# Fitting a nanobody to a bacterial HPr domain

An exposed methionine sits on a helix of the target, a bacterial HPr domain-containing protein, with an isoleucine, a leucine and an aspartate nearby. This tutorial follows nanobody variants modelled against that patch. All structures and binding effects are computed predictions, with no experimental measurement behind them.

Target sequence: MEIRQREMVIANRFGLHGRTSAILVETARKFEAEIKLVKDDMEADCKSILDVMSMACTKGTPVSIKASGPDAEEALAALAGLIAEGFGEQ

Starting nanobody: QLQLVESGGGLVQAGGSLRLSCTASGSYRAMGWFRQGPGKEREFVAVISAADGSTYYVDSVKGRFTISRDNAKNTLYLQMNSLKSEDTAVYYCAASNPRRIGDHYWGKGTRVTVSS

The predicted pose of the binder on its target:
Amino acid sequence: MEIRQREMVIANRFGLHGRTSAILVETARKFEAEIKLVKDDMEADCKSILDVMSMACTKGTPVSIKASGPDAEEALAALAGLIAEGFGEQ
Amino acid sequence: QLQLVESGGGLVQAGGSLRLSCTASGSYRAMGWFRQGPGKEREFVAVISAADGSTYYVDSVKGRFTISRDNAKNTLYLQMNSLKSEDTAVYYCAASNPRRIGDHYWGKGTRVTVSS
């Protein structure tokens, strides 16, 4: 499978914390693709609340989203959209 | 090797309370509670971040359960109030490896039985 990747910066005020991590995970679980959140050479499975909470991404943190699988383009677009919109937080 | 030791499970009547503990032998980035009811898959209950202390709960326990930690004792707690029969499960403590986030450590579990 081809890996799709997009570079982003965490933009919302509180970054990835309980609620926003859950939104990310719930969205990721809708797709068959493997989806990784990458920060500082660490990878988190976007389908694991424990992994995403462990990343401790704050506002201004550069991250990338990597997706591979049959619906990788759709998955990447959905996750990138959430991050770009700041999970609906300011 | 991170080791996690749960305690505090038991038999309790519906409406009652229990407090679960999980002591970790080393560092972690996040810790949480999961549970497995009879004949069911293991499901998420609550999580807390070591970095900022933020928490998240599955909807079915919001307002009834509180996750917390004591950093000095390296211990995670789950205060369970207003218990219901559907809360009957083996409760597991889990943590992520601080060096390899995809590696998870699990306790042996502590059984909670809620009787009518």

Residues are numbered sequentially along each chain, not by an antibody scheme. At the start, the binder's Ala30 and Val47 rest against that methionine, target Met53.

## 1. What does S54G do in the second binding loop, CDR2?

Predicted affinity is about the same, so the starting design stays. Binder Ser54 only grazes target His17, Gly18 and Met53, and glycine still brushes Met53. There seems to be little contact to lose.

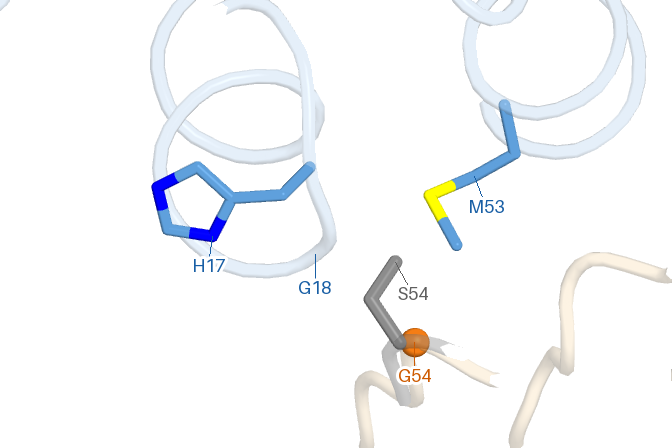
S54G beside target His17, Gly18 and Met53, with the old side chain gray, the new one orange and target residues blue. Throughout, dashed lines are the polar contacts of just the one model drawn; the discussion ignores those that don't recur across predictions.

## 2. Does G102A matter in the third loop, CDR3?

The variant ranks level with the start and is set aside. Binder Gly102 lightly touches target Glu43 and Asp51, while alanine, a methyl group larger, merely skims Asp51.

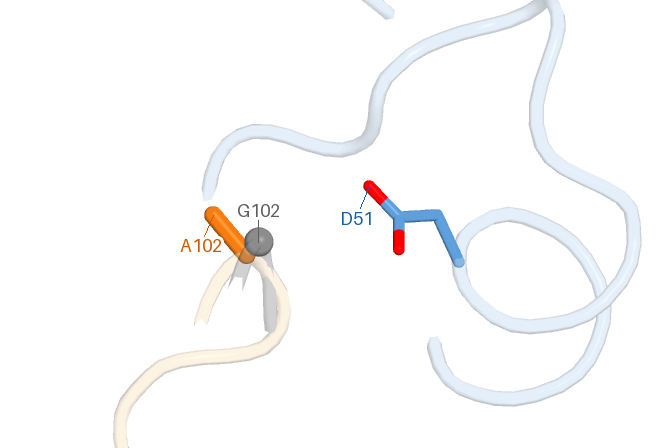
G102A beside target Asp51.

## 3. How does A30N fare at the end of CDR1?

It is predicted to impair binding. Binder Ala30 nestles against target Met53 and Ser54, whereas asparagine keeps only Met53. Despite new contacts elsewhere, the binder's neighboring Arg29 also loses its packing on target Met42 and Ser54. A larger, polar group probably fits this spot poorly.

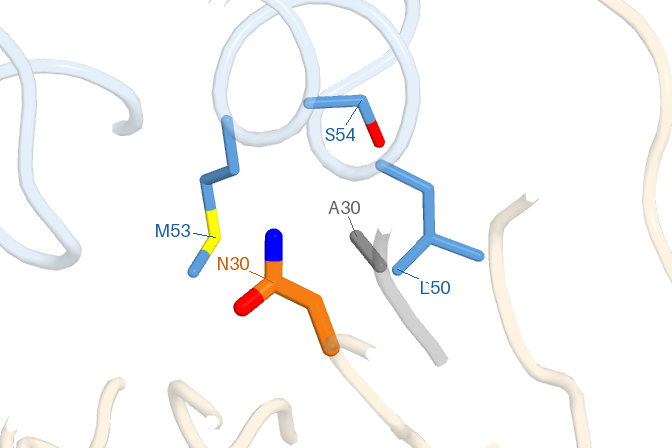
A30N with target Leu50, Met53 and Ser54.

## 4. What comes of pairing A94K/I101V in CDR3?

Predicted binding hardly moves, and the start remains the best design so far. Binder Lys94 gains packing against target Leu50 as binder His104 loses it. Valine keeps isoleucine's contacts with target Ala44, Asp51, Ser54 and Met55 but misses Met42. The gains and losses may cancel.

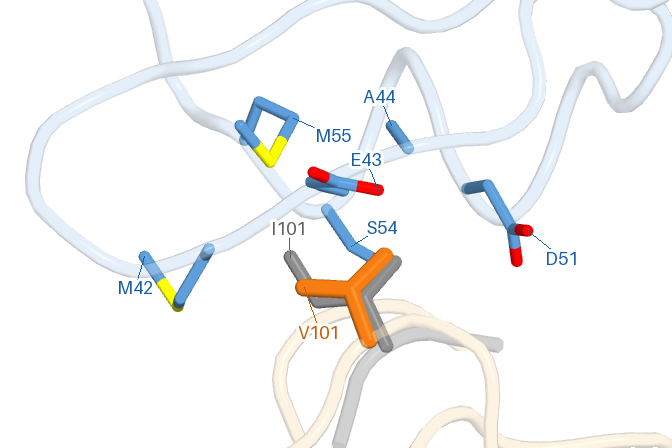
I101V with target Met42, Ala44, Asp51, Ser54 and Met55.

## 5. What if P98G/I101P moves a proline along CDR3?

The pair brings a predicted gain and is carried forward. Binder Pro101 lies against target Lys36, Glu43, Ala44 and Asp45, leaving most of isoleucine's partners behind. Gly98, like the proline it replaces, makes only glancing contact. Relocating a rigid residue probably reshapes the loop, though neither mutation can be credited alone.

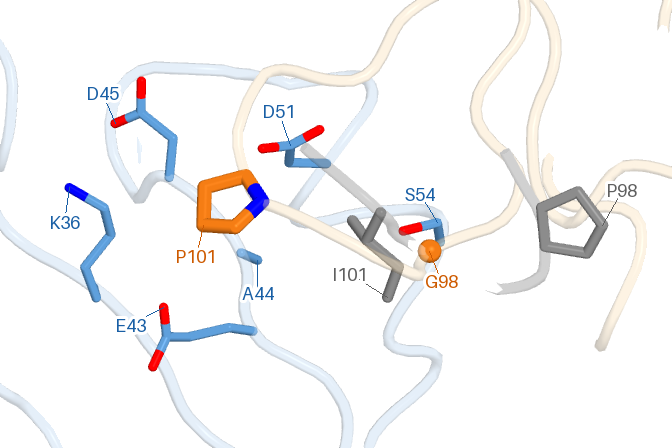
P98G/I101P, with the old binder laid onto the new pose, near target Lys36, Glu43, Ala44 and Asp45.

## 6. What happens when D52N removes a charge from CDR2?

This variant ranks higher and becomes the best design so far. Binder Asp52 barely reaches target Leu16 and His17, but asparagine hydrogen-bonds to the Leu16 backbone. Its amide can donate a hydrogen bond where a carboxylate cannot, which may explain the gain. Binder Ser49 also gains a bond to the target's Met53 backbone.

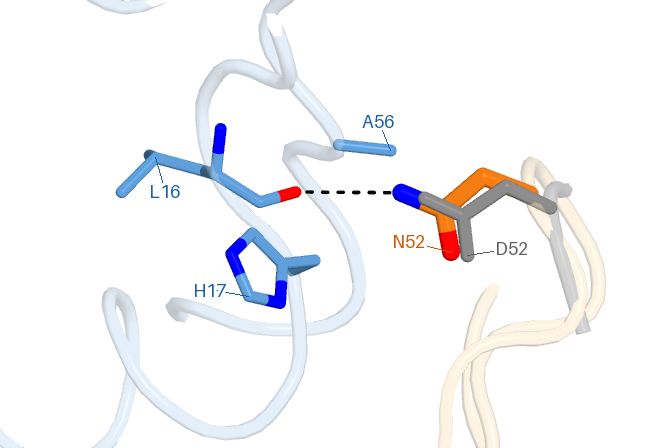
D52N with target Leu16, His17 and Ala56.

## 7. How does A30Y, with its aromatic ring, compare?

The predicted loss is large. Binder Ala30 fits against target Met53 and Ser54, but with tyrosine the nanobody cannot be placed reliably. Crowding is a plausible cause, although there are no dependable new contacts to inspect.

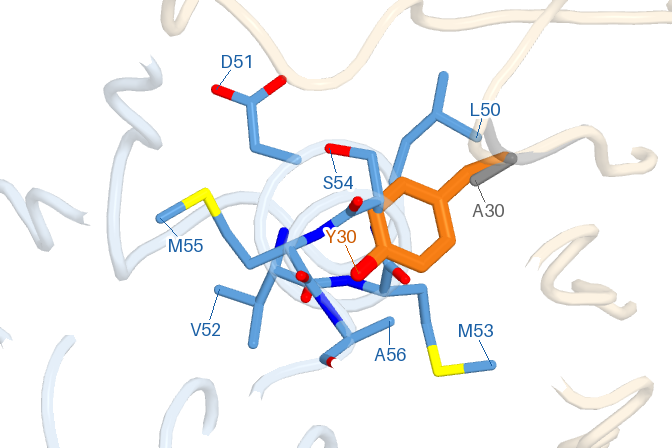
A30Y laid onto the earlier design's pose, near target Leu50, Met53, Ser54 and Met55.

## 8. And the smaller ring of A30H?

It too ranks far lower. Histidine keeps target Met53 but loses Ser54, and the pose shifts. Some contacts form in CDR3, while binder Arg29 lets go of target Met42 and the Ser54 backbone. All three replacements suggest there is little room beyond alanine's methyl group.

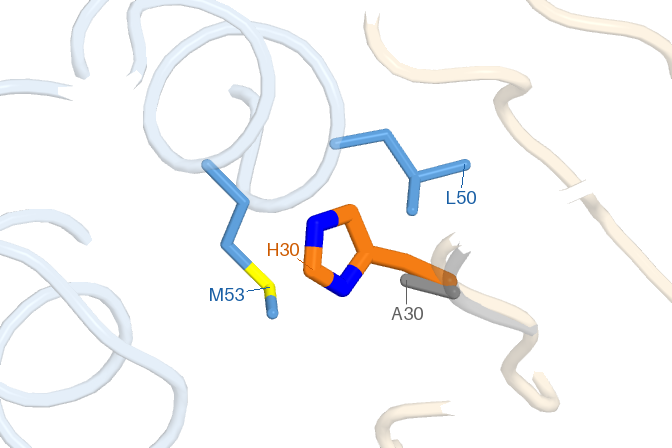
A30H, with the old binder laid onto the new pose, beside target Leu50 and Met53.

## 9. What if R29N/G102R moves an arginine between loops?

Predicted affinity is much lower. Binder Asn29 still holds target Ser54 but lacks arginine's packing on Met42 and its bond to the Met55 backbone. Binder Arg102 loses the backbone hydrogen bond that glycine now makes to target Asp51, and the bonds from binder Ser49 and Asn52 disappear. Either mutation could be responsible.

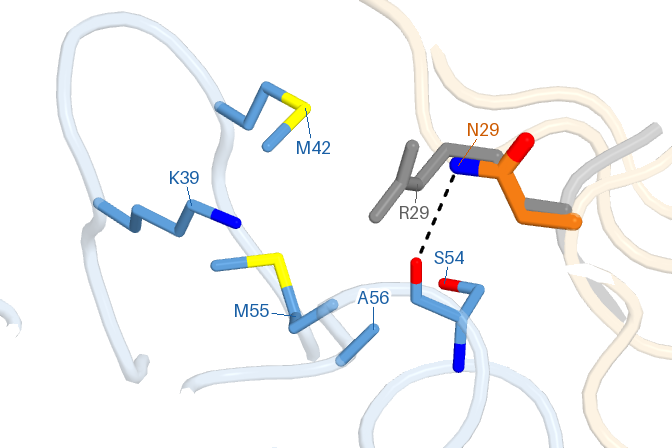
R29N with target Lys39, Met42, Ser54 and Met55.

## 10. How does CDR2 respond to S54D?

The mutation is predicted to diminish binding. In the best design so far, binder Ser54 rests on target His17 and hydrogen-bonds to the Gly18 backbone. Aspartate keeps only the packing, and binder Asn52 loses its bond to target Leu16. Since glycine is tolerated in the starting design, the added charge may matter more than the missing hydroxyl.

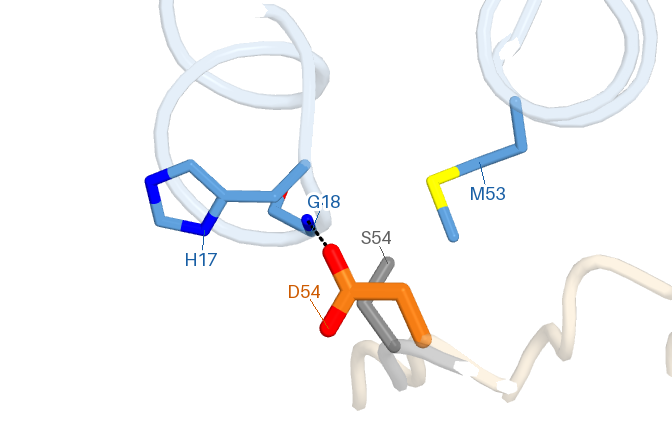
S54D with target His17, Gly18 and Met53.

## 11. What does A94F do at the base of CDR3?

It produces a large predicted loss. Phenylalanine presses against target Leu50, which alanine scarcely reaches, but binder Gly102 loses its bond to target Asp51 and binder Tyr56 leaves target Arg19. A rigid ring may be harder to accommodate than the flexible lysine tolerated in variant 4.

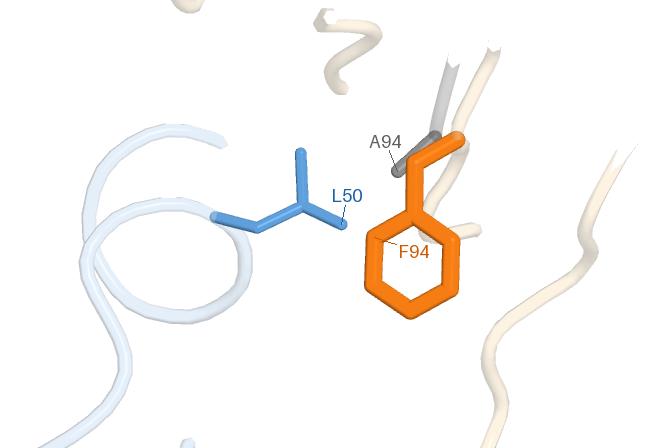
A94F beside target Leu50.

## 12. Where does R29N/S54T rank?

It ranks far lower than the best design so far. Threonine preserves serine's contacts with target His17 and Gly18, while binder Asn29 again misses target Met42 and Met55. Binder Ser49 and Tyr56 also lose contacts. Suspicion falls on removing arginine's long side chain, though R29N is never tested alone.

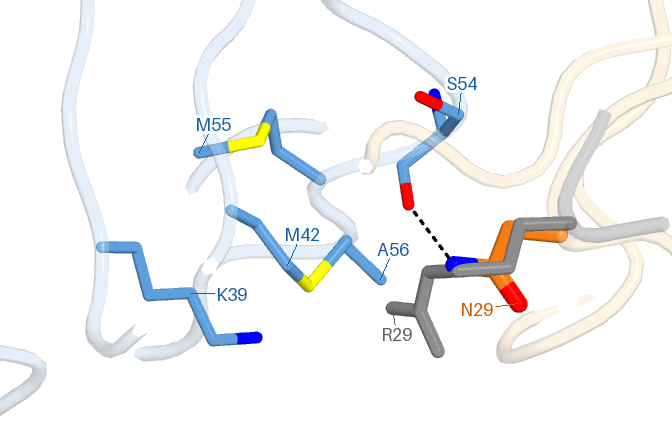
R29N in this pairing, with target Lys39, Met42, Ser54 and Met55.

## 13. What follows when G98L adds a side chain to CDR3?

Leucine is predicted to boost binding and is kept. Where binder Gly98 only skims the surface, Leu98 packs against target Met42, Ala44, Asp51, Ser54 and Met55. These are the original partners of binder Ile101, so leucine appears to refill a partly hydrophobic patch. The binder's Ala30 backbone also gains a hydrogen bond to target Ser54.

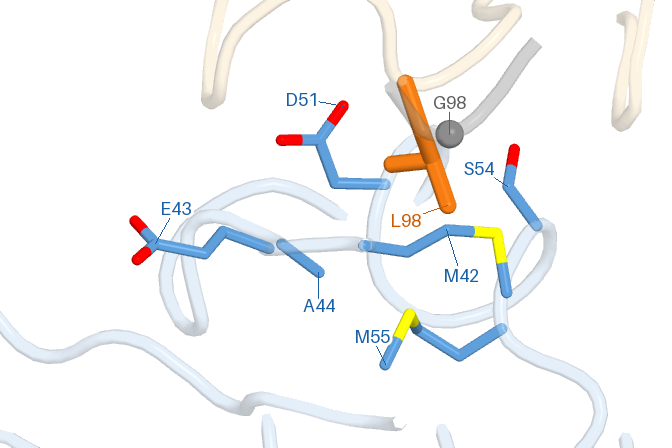
G98L with target Met42, Ala44, Asp51, Ser54 and Met55.

## 14. How does Y56K fare just beyond CDR2?

It is predicted to impair binding severely. Binder Tyr56 lies along target Gly18, Arg19 and Ala22, whereas lysine turns to Met53 and the Leu16 backbone. Binder Ala30 also loses its new hydrogen bond. A positive charge may be unwelcome beside target Arg19.

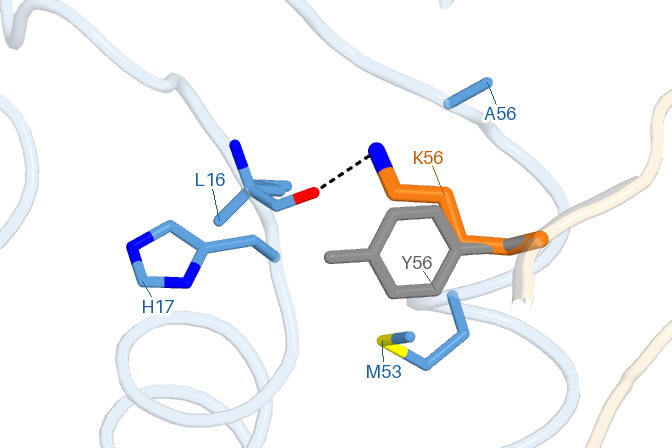
Y56K, with the old binder laid onto the new pose, near target Leu16, His17 and Met53.

## 15. What about Y56Q at the same position?

Predicted affinity is essentially unchanged, so tyrosine stays. Glutamine gives up target Arg19 but still covers Gly18 and Ala22. An uncharged side chain lying on this helix seems sufficient, even without a ring.

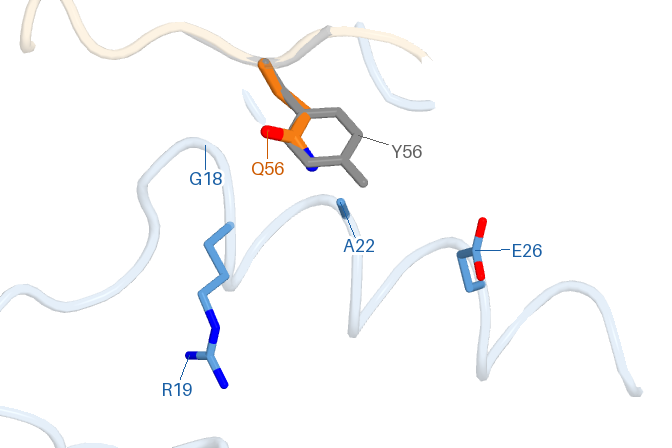
Y56Q with target Gly18, Arg19, Ala22 and Glu26.

## 16. What is the effect of S96H in CDR3?

The result is a steep predicted loss. Like binder Ser96, histidine touches target Leu50 and hydrogen-bonds to Asp51, and it adds packing on Asp51. However, binder Leu98 loses target Ala44 and Asp51, and binder Arg29 loses target Met42. The extra bulk probably dislodges its neighbors.

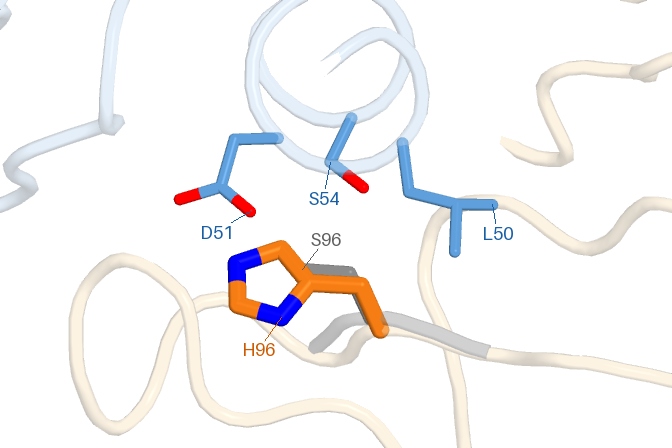
S96H with target Leu50, Asp51 and Ser54.

## What does this target want from a binder?

The best design overall is variant 13, carrying D52N/P98L/I101P. It ranks far higher than the start, and its interface is confidently predicted.

Final nanobody: QLQLVESGGGLVQAGGSLRLSCTASGSYRAMGWFRQGPGKEREFVAVISAANGSTYYVDSVKGRFTISRDNAKNTLYLQMNSLKSEDTAVYYCAASNLRRPGDHYWGKGTRVTVSS

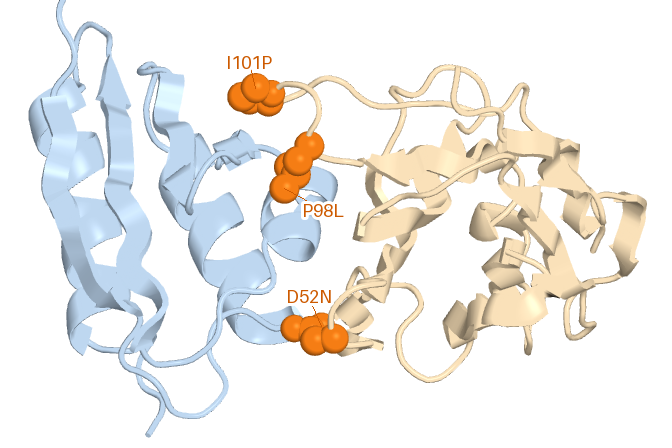
The final complex, with the target pale blue, the binder pale orange and side chains that differ from the start as orange spheres.

The predictions favor nonpolar cover for target Ile49, Leu50 and Met53, supplied by binder Phe44, Phe34, Val47 and a small Ala30. Alongside, they favor leucine at binder position 98 against target Met42 and Met55, with Pro101 on the adjacent strands. The binder's long Arg29 appears worth keeping despite the like charge of nearby target Lys39.

Among polar contacts, the models prefer neutral hydrogen-bonding side chains in CDR2, where Ser49, Asn52 and Ser54 meet the target backbone. Target Asp51 is held by binder Ser96, His104 and the Gly102 backbone. Binder position 56 accepts tyrosine or glutamine.

The predictions argue against larger residues at binder position 30, rings at 94 or 96, aspartate at 52 or 54, and lysine at 56. They favor added bulk where it fills an open patch and leaves the neighboring contacts in place.